# Editing a helical minibinder against an LprI-like protein

The target was a lysozyme inhibitor LprI-like N-terminal domain-containing protein from Pseudomonadota. The sequence used may represent one domain of it.

Target sequence: MSFMRTSLLSLSLAFVLNSPSQAAEEPTEEQVVIIAKCVDEKGGGYPAMACFGEAMEQCIGSHYQNSHMIFCAVQEYMVWDQRLNTAYAEIMKHASTNVKASLKNAQRNWIKFRDDTCSANALIYEGGSNAPLAMSVCMGDQTAVRSLQLQQFLVEAGPH

Starting minibinder, 82 residues: MDYLKRLKELAEVLDKDIKEAKDLKDTLVKVKVVEKFALRSVDKAYDAKVDPEEYKEMLKILAKFLKKVEDFEEKVKEEQEK

The two are predicted to dock like this:
Amino acid sequence: MSFMRTSLLSLSLAFVLNSPSQAAEEPTEEQVVIIAKCVDEKGGGYPAMACFGEAMEQCIGSHYQNSHMIFCAVQEYMVWDQRLNTAYAEIMKHASTNVKASLKNAQRNWIKFRDDTCSANALIYEGGSNAPLAMSVCMGDQTAVRSLQLQQFLVEAGPH
Amino acid sequence: MDYLKRLKELAEVLDKDIKEAKDLKDTLVKVKVVEKFALRSVDKAYDAKVDPEEYKEMLKILAKFLKKVEDFEEKVKEEQEK
Repeated sequence: MSFMRTSLLSLSLAFVLNSPSQAAEEPTEEQVVIIAKCVDEKGGGYPAMACFGEAMEQCIGSHYQNSHMIFCAVQEYMVWDQRLNTAYAEIMKHASTNVKASLKNAQRNWIKFRDDTCSANALIYEGGSNAPLAMSVCMGDQTAVRSLQLQQFLVEAGPH
Repeated sequence: MDYLKRLKELAEVLDKDIKEAKDLKDTLVKVKVVEKFALRSVDKAYDAKVDPEEYKEMLKILAKFLKKVEDFEEKVKEEQEK
């Protein structure tokens, strides 16, 4: 019984961070749309932090089993990861050479910071069936914050 | 949508999780996520300008909910201090 939950903890961390494409799942169109709509309605920036958890909550529906909640947390993370990567790519199209170099270094450092922070958070609950939930929620929240920061950066550094 | 119904559902999830908890610290991870969604339901109801009597009922449910979470957090803390 506990092997399935413990297995998900170990594999989910590796899967989410470094997964091969065959094991990766994409967020649904509905999840992408619900986040995008919320961010637009809030106007980006700090107000858009109210959108964190929007896709996860919709995905969970009325089914609060641990494995389902973990899956939905991963789906939320993937929406924000997609948004982050889109903003980053647009910045790289338009920013000066020096801006791109500095931001690339900042992004590399941020990835390490996120991964270490969320690993530490999950290790508080090491061995528990909800450690993957703690990891996935942390990954989603950290990535959402960074996504909004890069969106704002794009406004300033993008085409005039 | 029906934010009162959602909040009542979350309260039932909380009661079940607390009642069935085997590892209190592990259960707290899920309890905190459920708490987040309960708070979001009340915020969304306010923003949607639901009926004032419905909103008052939601605040009463939320108050009981938050007290249960606080009591559970204290129980977890006490177990860790052993």

The site on the target combined an acidic patch (Glu54 and Glu57), a largely hydrophobic middle (Met56, Ile60, Tyr64, Met69 and Leu133) and a turn running from Gly128 into Asn130, beside Tyr125. The binder laid its second helix across these features, while its first helix approached the target's Tyr64 loop.

All structures and binding effects described here were computed, with none measured. Each mutant was made from the best design so far, called the parent.

## Mutant 1: D26I, F37L, K44H

The predicted consequence of D26I, F37L and K44H was greatly weakened binding. In the parent, binder Asp26 hydrogen-bonded to target Ser129 and Asn130, binder Phe37 rested against target Met56, Glu57 and Ile60, and binder Lys44 paired with the acidic patch. The mutant could not be placed reliably, so its contacts were unknown. Isoleucine's side chain cannot hydrogen-bond, leucine is smaller than phenylalanine and histidine is mostly uncharged, so any of the edits could have hurt.

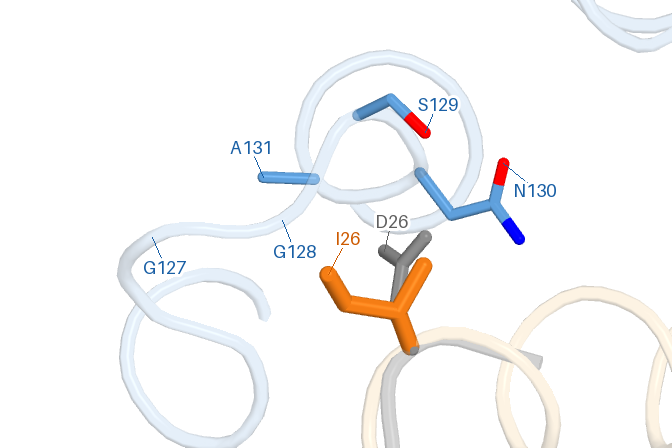
D26I near target Gly128, Ser129 and Asn130, with the old side chain in gray, the new one in orange and target residues in blue. Only one of the repeated predictions is pictured each time, with dashes for its possible hydrogen bonds; some don't hold up in repeat predictions, and the text doesn't count them.

## Mutant 2: E9T, K25Y, T27Q, K30M

In the modelled complex, E9T, K25Y, T27Q and K30M sharply reduced affinity. No dependable pose emerged. Binder Glu9 had hydrogen-bonded to target Ser62, Lys25 to the backbone of target Ile124, and Lys30 to target Asn66 and the Tyr64 backbone, while Thr27 only grazed target Asn130. Methionine lacks lysine's hydrogen-bonding amine, which was one possible cost among several.

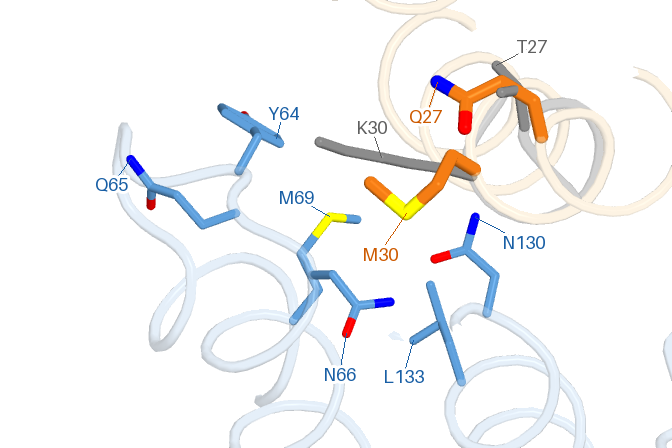
K30M and T27Q, with target Tyr64, Asn66, Met69 and Asn130.

## Mutant 3: R6L, D26G, K30Q

Compared with the parent, R6L, D26G and K30Q produced much looser predicted binding, and the binder's position became uncertain. Leucine could not reproduce binder Arg6's hydrogen bonds to target Gly61 and Tyr64. Glycine left no side chain to hold the target's turn, and glutamine may have been too short to stand in for binder Lys30.

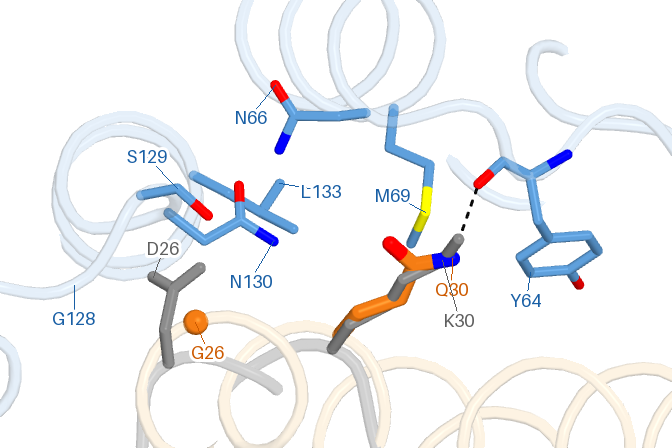
K30Q and D26G, with target Tyr64, Asn66, Ser129 and Asn130.

## Mutant 4: K25G, K30Y, F37K, K44R

Due to K25G, K30Y, F37K and K44R, the computed interaction was severely undermined. With no trustworthy structure, the clues came from the parent. Glycine removed the binder side chain that had leaned on target Ile124 and Tyr125, tyrosine replaced binder Lys30's flexible amine with a bulky ring, and F37K put a charge where the target offered greasy Met56 and Ile60.

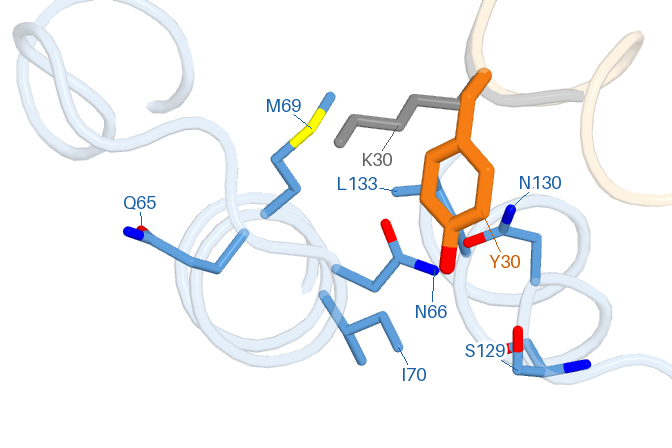
K30Y laid onto the parent's pose, near target Asn66, Met69 and Asn130.

## Mutant 5: F37W, R40S

When F37W and R40S were assessed, the binder underperformed the parent in predicted binding. Binder Trp37 kept phenylalanine's contacts and also reached target Tyr64 and Met69. Binder Ser40, however, hardly reached the acidic patch, where arginine had formed salt bridges alongside hydrogen bonds to the backbone of target Ala50 and Phe52. Binder Lys36 also lost its salt bridge to target Asp141. The extra aromatic surface apparently did not offset these losses.

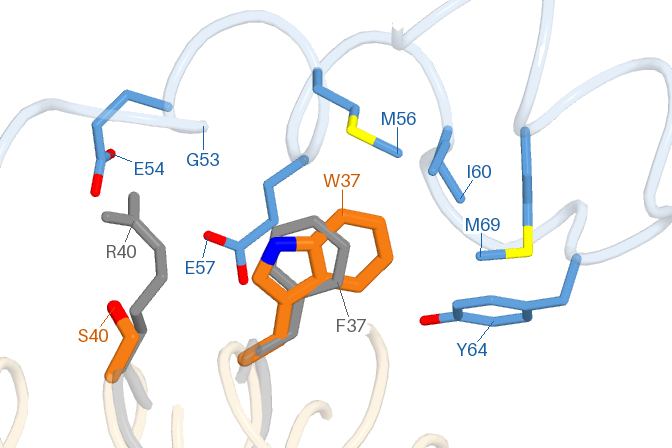
F37W and R40S, with target Glu54, Met56, Glu57, Ile60 and Tyr64.

## Mutant 6: R6S, V29W

With R6S and V29W, the binder was expected to bind far less avidly. Binder Val29 had nestled among target Tyr125, Asn130, Leu133 and Ala134, a space probably too small for tryptophan. No convincing pose was available to confirm a clash, and losing binder Arg6 may also have contributed.

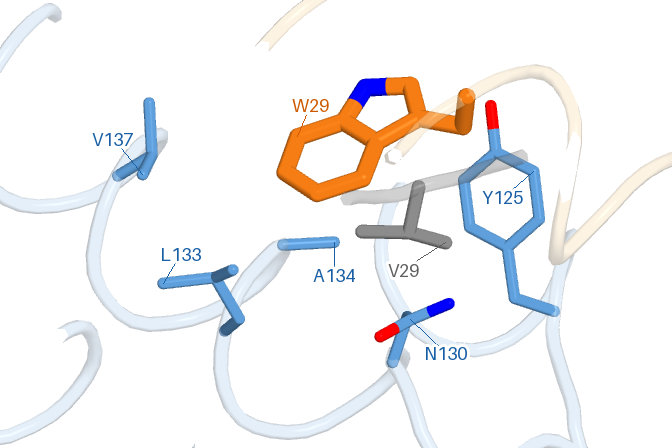
V29W, with target Tyr125, Asn130, Leu133 and Ala134.

## Mutant 7: V76L, Q80R

The predicted consequence of V76L and Q80R was essentially preserved binding. Both positions lay on the binder's third helix and made no lasting contact with the target before or after, which likely explained the indifference. The starting design remained the parent.

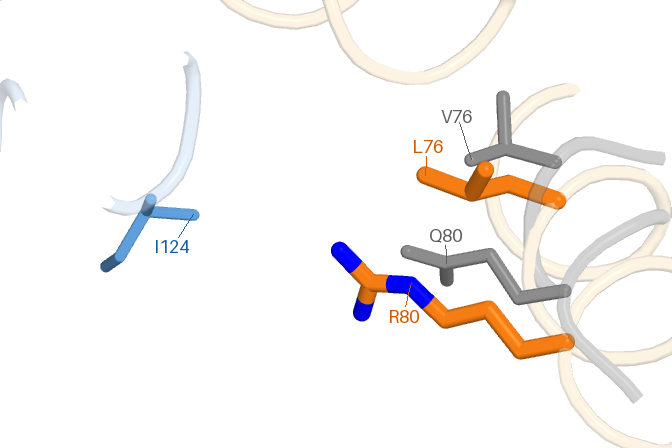
Q80R and V76L, with target Ile124.

## Mutant 8: V29S, F37S

For the modelled complex, V29S with F37S was a strongly affinity-reducing change, and it left no well-defined binding mode. Binder Val29 had covered target Leu133 and Ala134, and binder Phe37 had covered target Met56 and Ile60. Small, polar serines presumably buried too little of this hydrophobic surface.

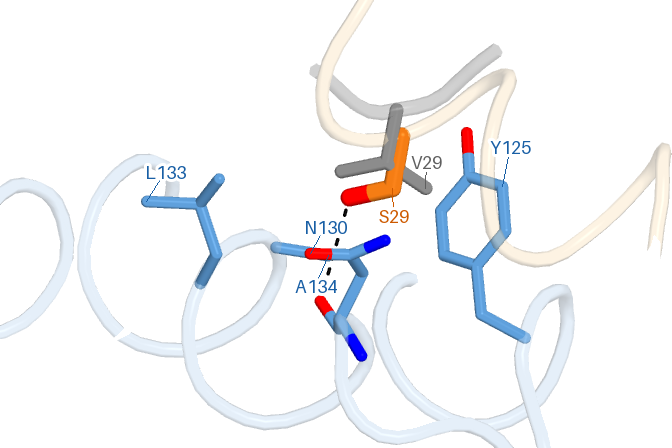
V29S, with target Tyr125, Asn130, Leu133 and Ala134.

## Mutant 9: R6H, K36R

R6H and K36R, compared with the parent, produced tighter predicted binding. Binder His6 hydrogen-bonded to target Glu57 in place of Gly61 and Tyr64. Binder Arg36 kept the salt bridge to target Asp141, perhaps with better geometry, since arginine's flat tip matches a carboxylate well. Binder Phe37 also gained contact with target Tyr64, although a few contacts elsewhere disappeared. Neither edit could be credited alone, and both were carried forward.

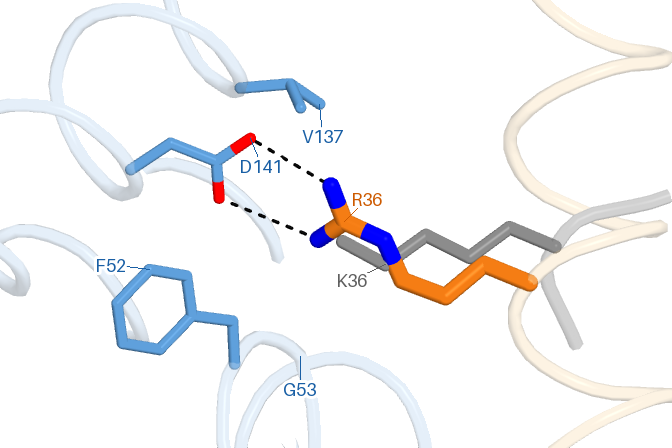
K36R, with target Phe52, Val137 and Asp141.

## Mutant 10: D26L, T27V, R40Q

Due to D26L, T27V and R40Q, the predicted interaction was badly undermined. Binder Leu26 still touched target Asn130 but made none of aspartate's hydrogen bonds to the turn, and binder Val27 stayed clear of the target. Binder Gln40 kept a hydrogen bond to the backbone of target Phe52 but lost the salt bridges to Glu54 and Glu57. Proximity without matching polar chemistry seemed insufficient.

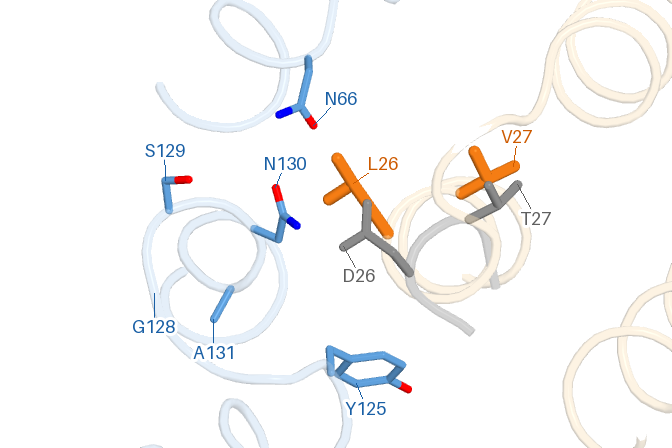
D26L and T27V, with target Gly128, Ser129 and Asn130.

## Mutant 11: V13M, D26Q, V29W, F37K

Assessed with V13M, D26Q, V29W and F37K, the binder fell far short of the parent in computed binding and could not be positioned with confidence. Binder Val13 had touched target Tyr64, and methionine's effect there was unclear. The other edits plausibly disrupted hydrogen bonding at the turn, crowded the pocket by target Leu133 and brought a charge to target Met56 and Ile60.

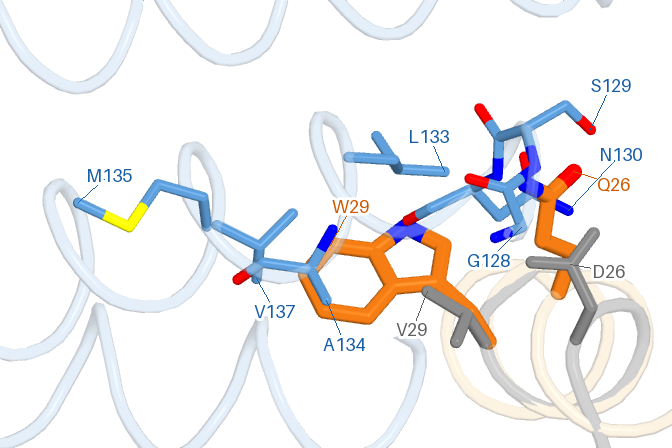
V29W and D26Q laid onto the parent's pose, near target Ser129, Asn130, Leu133 and Ala134.

## Mutant 12: E9Y, D26I, F37A, R40M

With E9Y, D26I, F37A and R40M, the binder was predicted to hold the target much less avidly. Its new contacts could not be established. Besides altering the residue beside target Ser62, the edits stripped the binder of Asp26's carboxylate, Phe37's ring and Arg40's charge, probably loosening the turn, hydrophobic middle and acidic patch contacts at once.

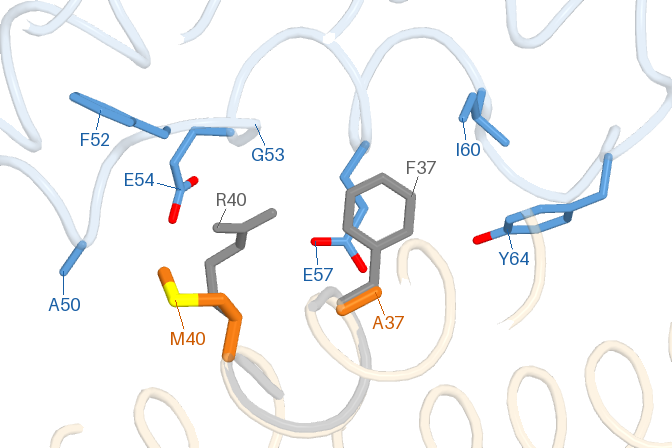
R40M and F37A laid onto the parent's pose, near target Phe52, Glu54, Glu57 and Ile60.

## Mutant 13: K22E, K25P, R36K, K49G

The computed consequence of K22E, K25P, R36K and K49G was much weaker binding. Binder Pro25 lost lysine's contacts with target Ile124 and only brushed Tyr125, and proline may also have strained the helix. Binder Lys36 still paired with target Asp141 and touched Phe52, while binder loop positions 22 and 49 stayed off the interface. Proline was a plausible culprit, though it was not tested alone.

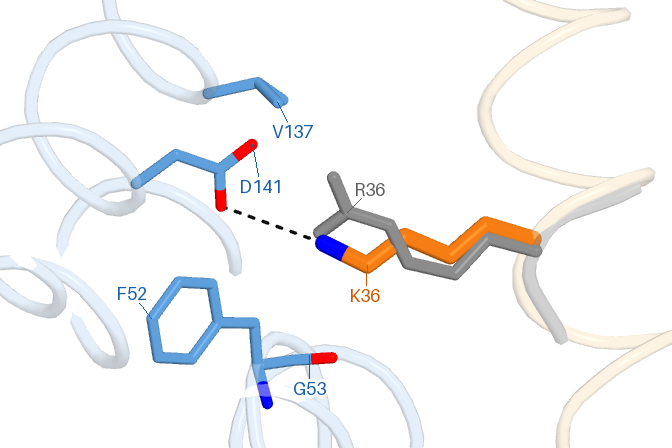
R36K, with target Phe52, Val137 and Asp141.

## Mutant 14: D17F, K25L, D47E

In the modelled complex, D17F, K25L and D47E together enhanced affinity. Binder Phe17 reached target Tyr64, which aspartate had not. Binder Leu25 gave up target Ile124 but stayed against Tyr125, and binder Glu47 kept the salt bridge to target Lys42. Meanwhile, binder Lys30 exchanged target Tyr64 for Asn66 and Asn130. Giving the target's tyrosines hydrophobic partners may have driven the gain, and this mutant became the parent.

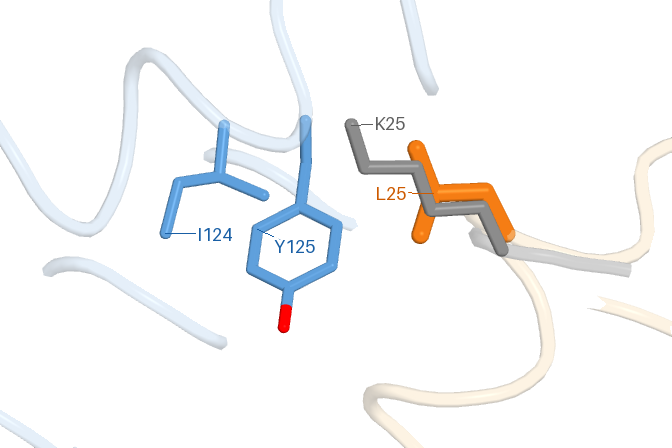
K25L, with target Ile124 and Tyr125.

## Mutant 15: E35K, K49G, K60E, E79D

Relative to the parent, E35K, K49G, K60E and E79D produced tighter predicted binding. None of these binder positions consistently touched the target before or after. Binder Arg36 gained contact with target Phe52, but the contacts did not really explain the improvement. All four edits were carried forward.

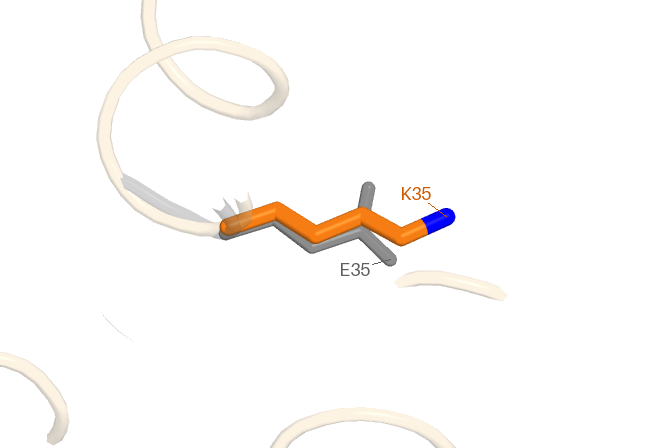
E35K, with no target residue close enough to be drawn.

## Mutant 16: K32Y, V34N, R36A

Due to K32Y, V34N and R36A, the modelled interaction was heavily undermined, and no reliable arrangement was found. In the parent, binder Lys32 hydrogen-bonded to target Tyr125, Val34 touched target Tyr64, and Arg36 lay against target Phe52 while pairing with Asp141. Alanine could not keep that salt bridge, and polar asparagine may have suited the Tyr64 ring poorly.

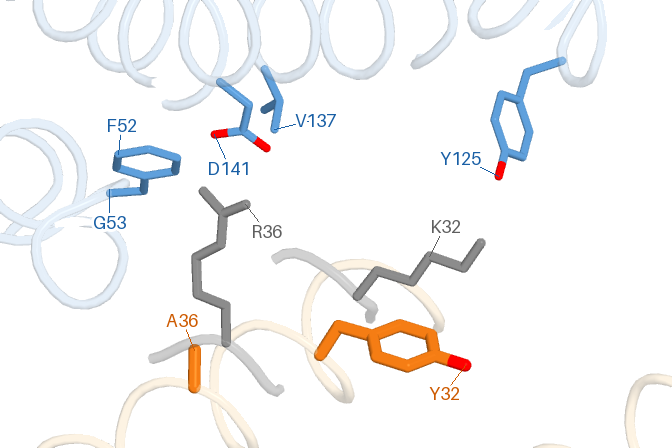
R36A and K32Y laid onto the parent's pose, near target Phe52, Tyr125 and Asp141.

## Mutant 17: F17K, K35E, R40K, E81K

When F17K, K35E, R40K and E81K were assessed, the binder greatly underperformed the parent in predicted binding. Binder Lys17 still touched target Tyr64 and added a hydrogen bond to its backbone. Binder Lys40 paired with target Glu54 instead of Glu57, and bonded to the backbone of Ala50 instead of Gly53. Binder positions 35 and 81 remained off the interface. So much contact survived that the size of the loss was hard to explain, though lysine may have been a poor substitute for the flat groups of phenylalanine and arginine.

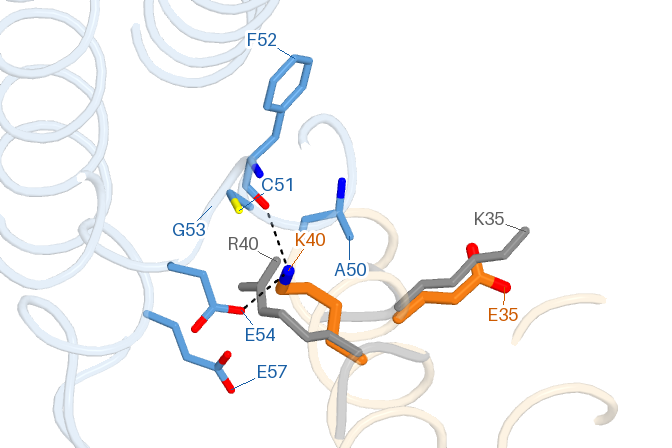
R40K and K35E, with target Ala50, Phe52, Gly53, Glu54 and Glu57.

## The final design

Mutant 15 was the best overall, with far stronger predicted binding than the start and a confidently modelled interface. It carried R6H, D17F, K25L, E35K, K36R, D47E, K49G, K60E and E79D.

Final sequence: MDYLKHLKELAEVLDKFIKEAKDLLDTLVKVKVVKRFALRSVDKAYEAGVDPEEYKEMLEILAKFLKKVEDFEEKVKEDQEK

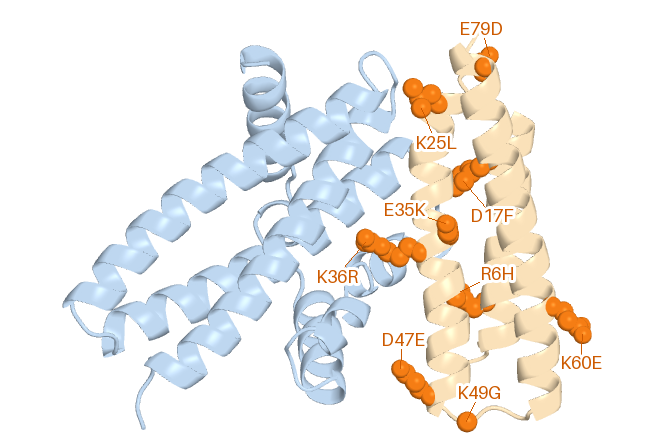
The final complex, with the target in pale blue, the binder in pale orange and side chains that differ from the start as orange spheres.

## What this target wants from a binder

Because edits always came in groups, the preferences at each position were inferred. The predictions favored an interface carried by the binder's second helix: aspartate at 26 to hydrogen-bond with the target's turn, a compact hydrophobic valine at 29, lysine at 30 beside target Asn66, phenylalanine at 37 over target Met56 and Ile60, and arginine at 40 to engage both the acidic patch and nearby backbone.

Around that core, they favored hydrophobic residues at binder positions 17 and 25 against target Tyr64 and Tyr125. Complementary charges completed the interface, with binder Arg36, Lys44 and Glu47 facing target Asp141, Glu54 and Lys42, respectively.

The predictions disfavored designs that replaced binder Asp26, Lys30 or Arg40, put a bulky or polar residue at 29, shrank or charged position 37, removed the positive charge at 36, or placed glycine or proline at 25.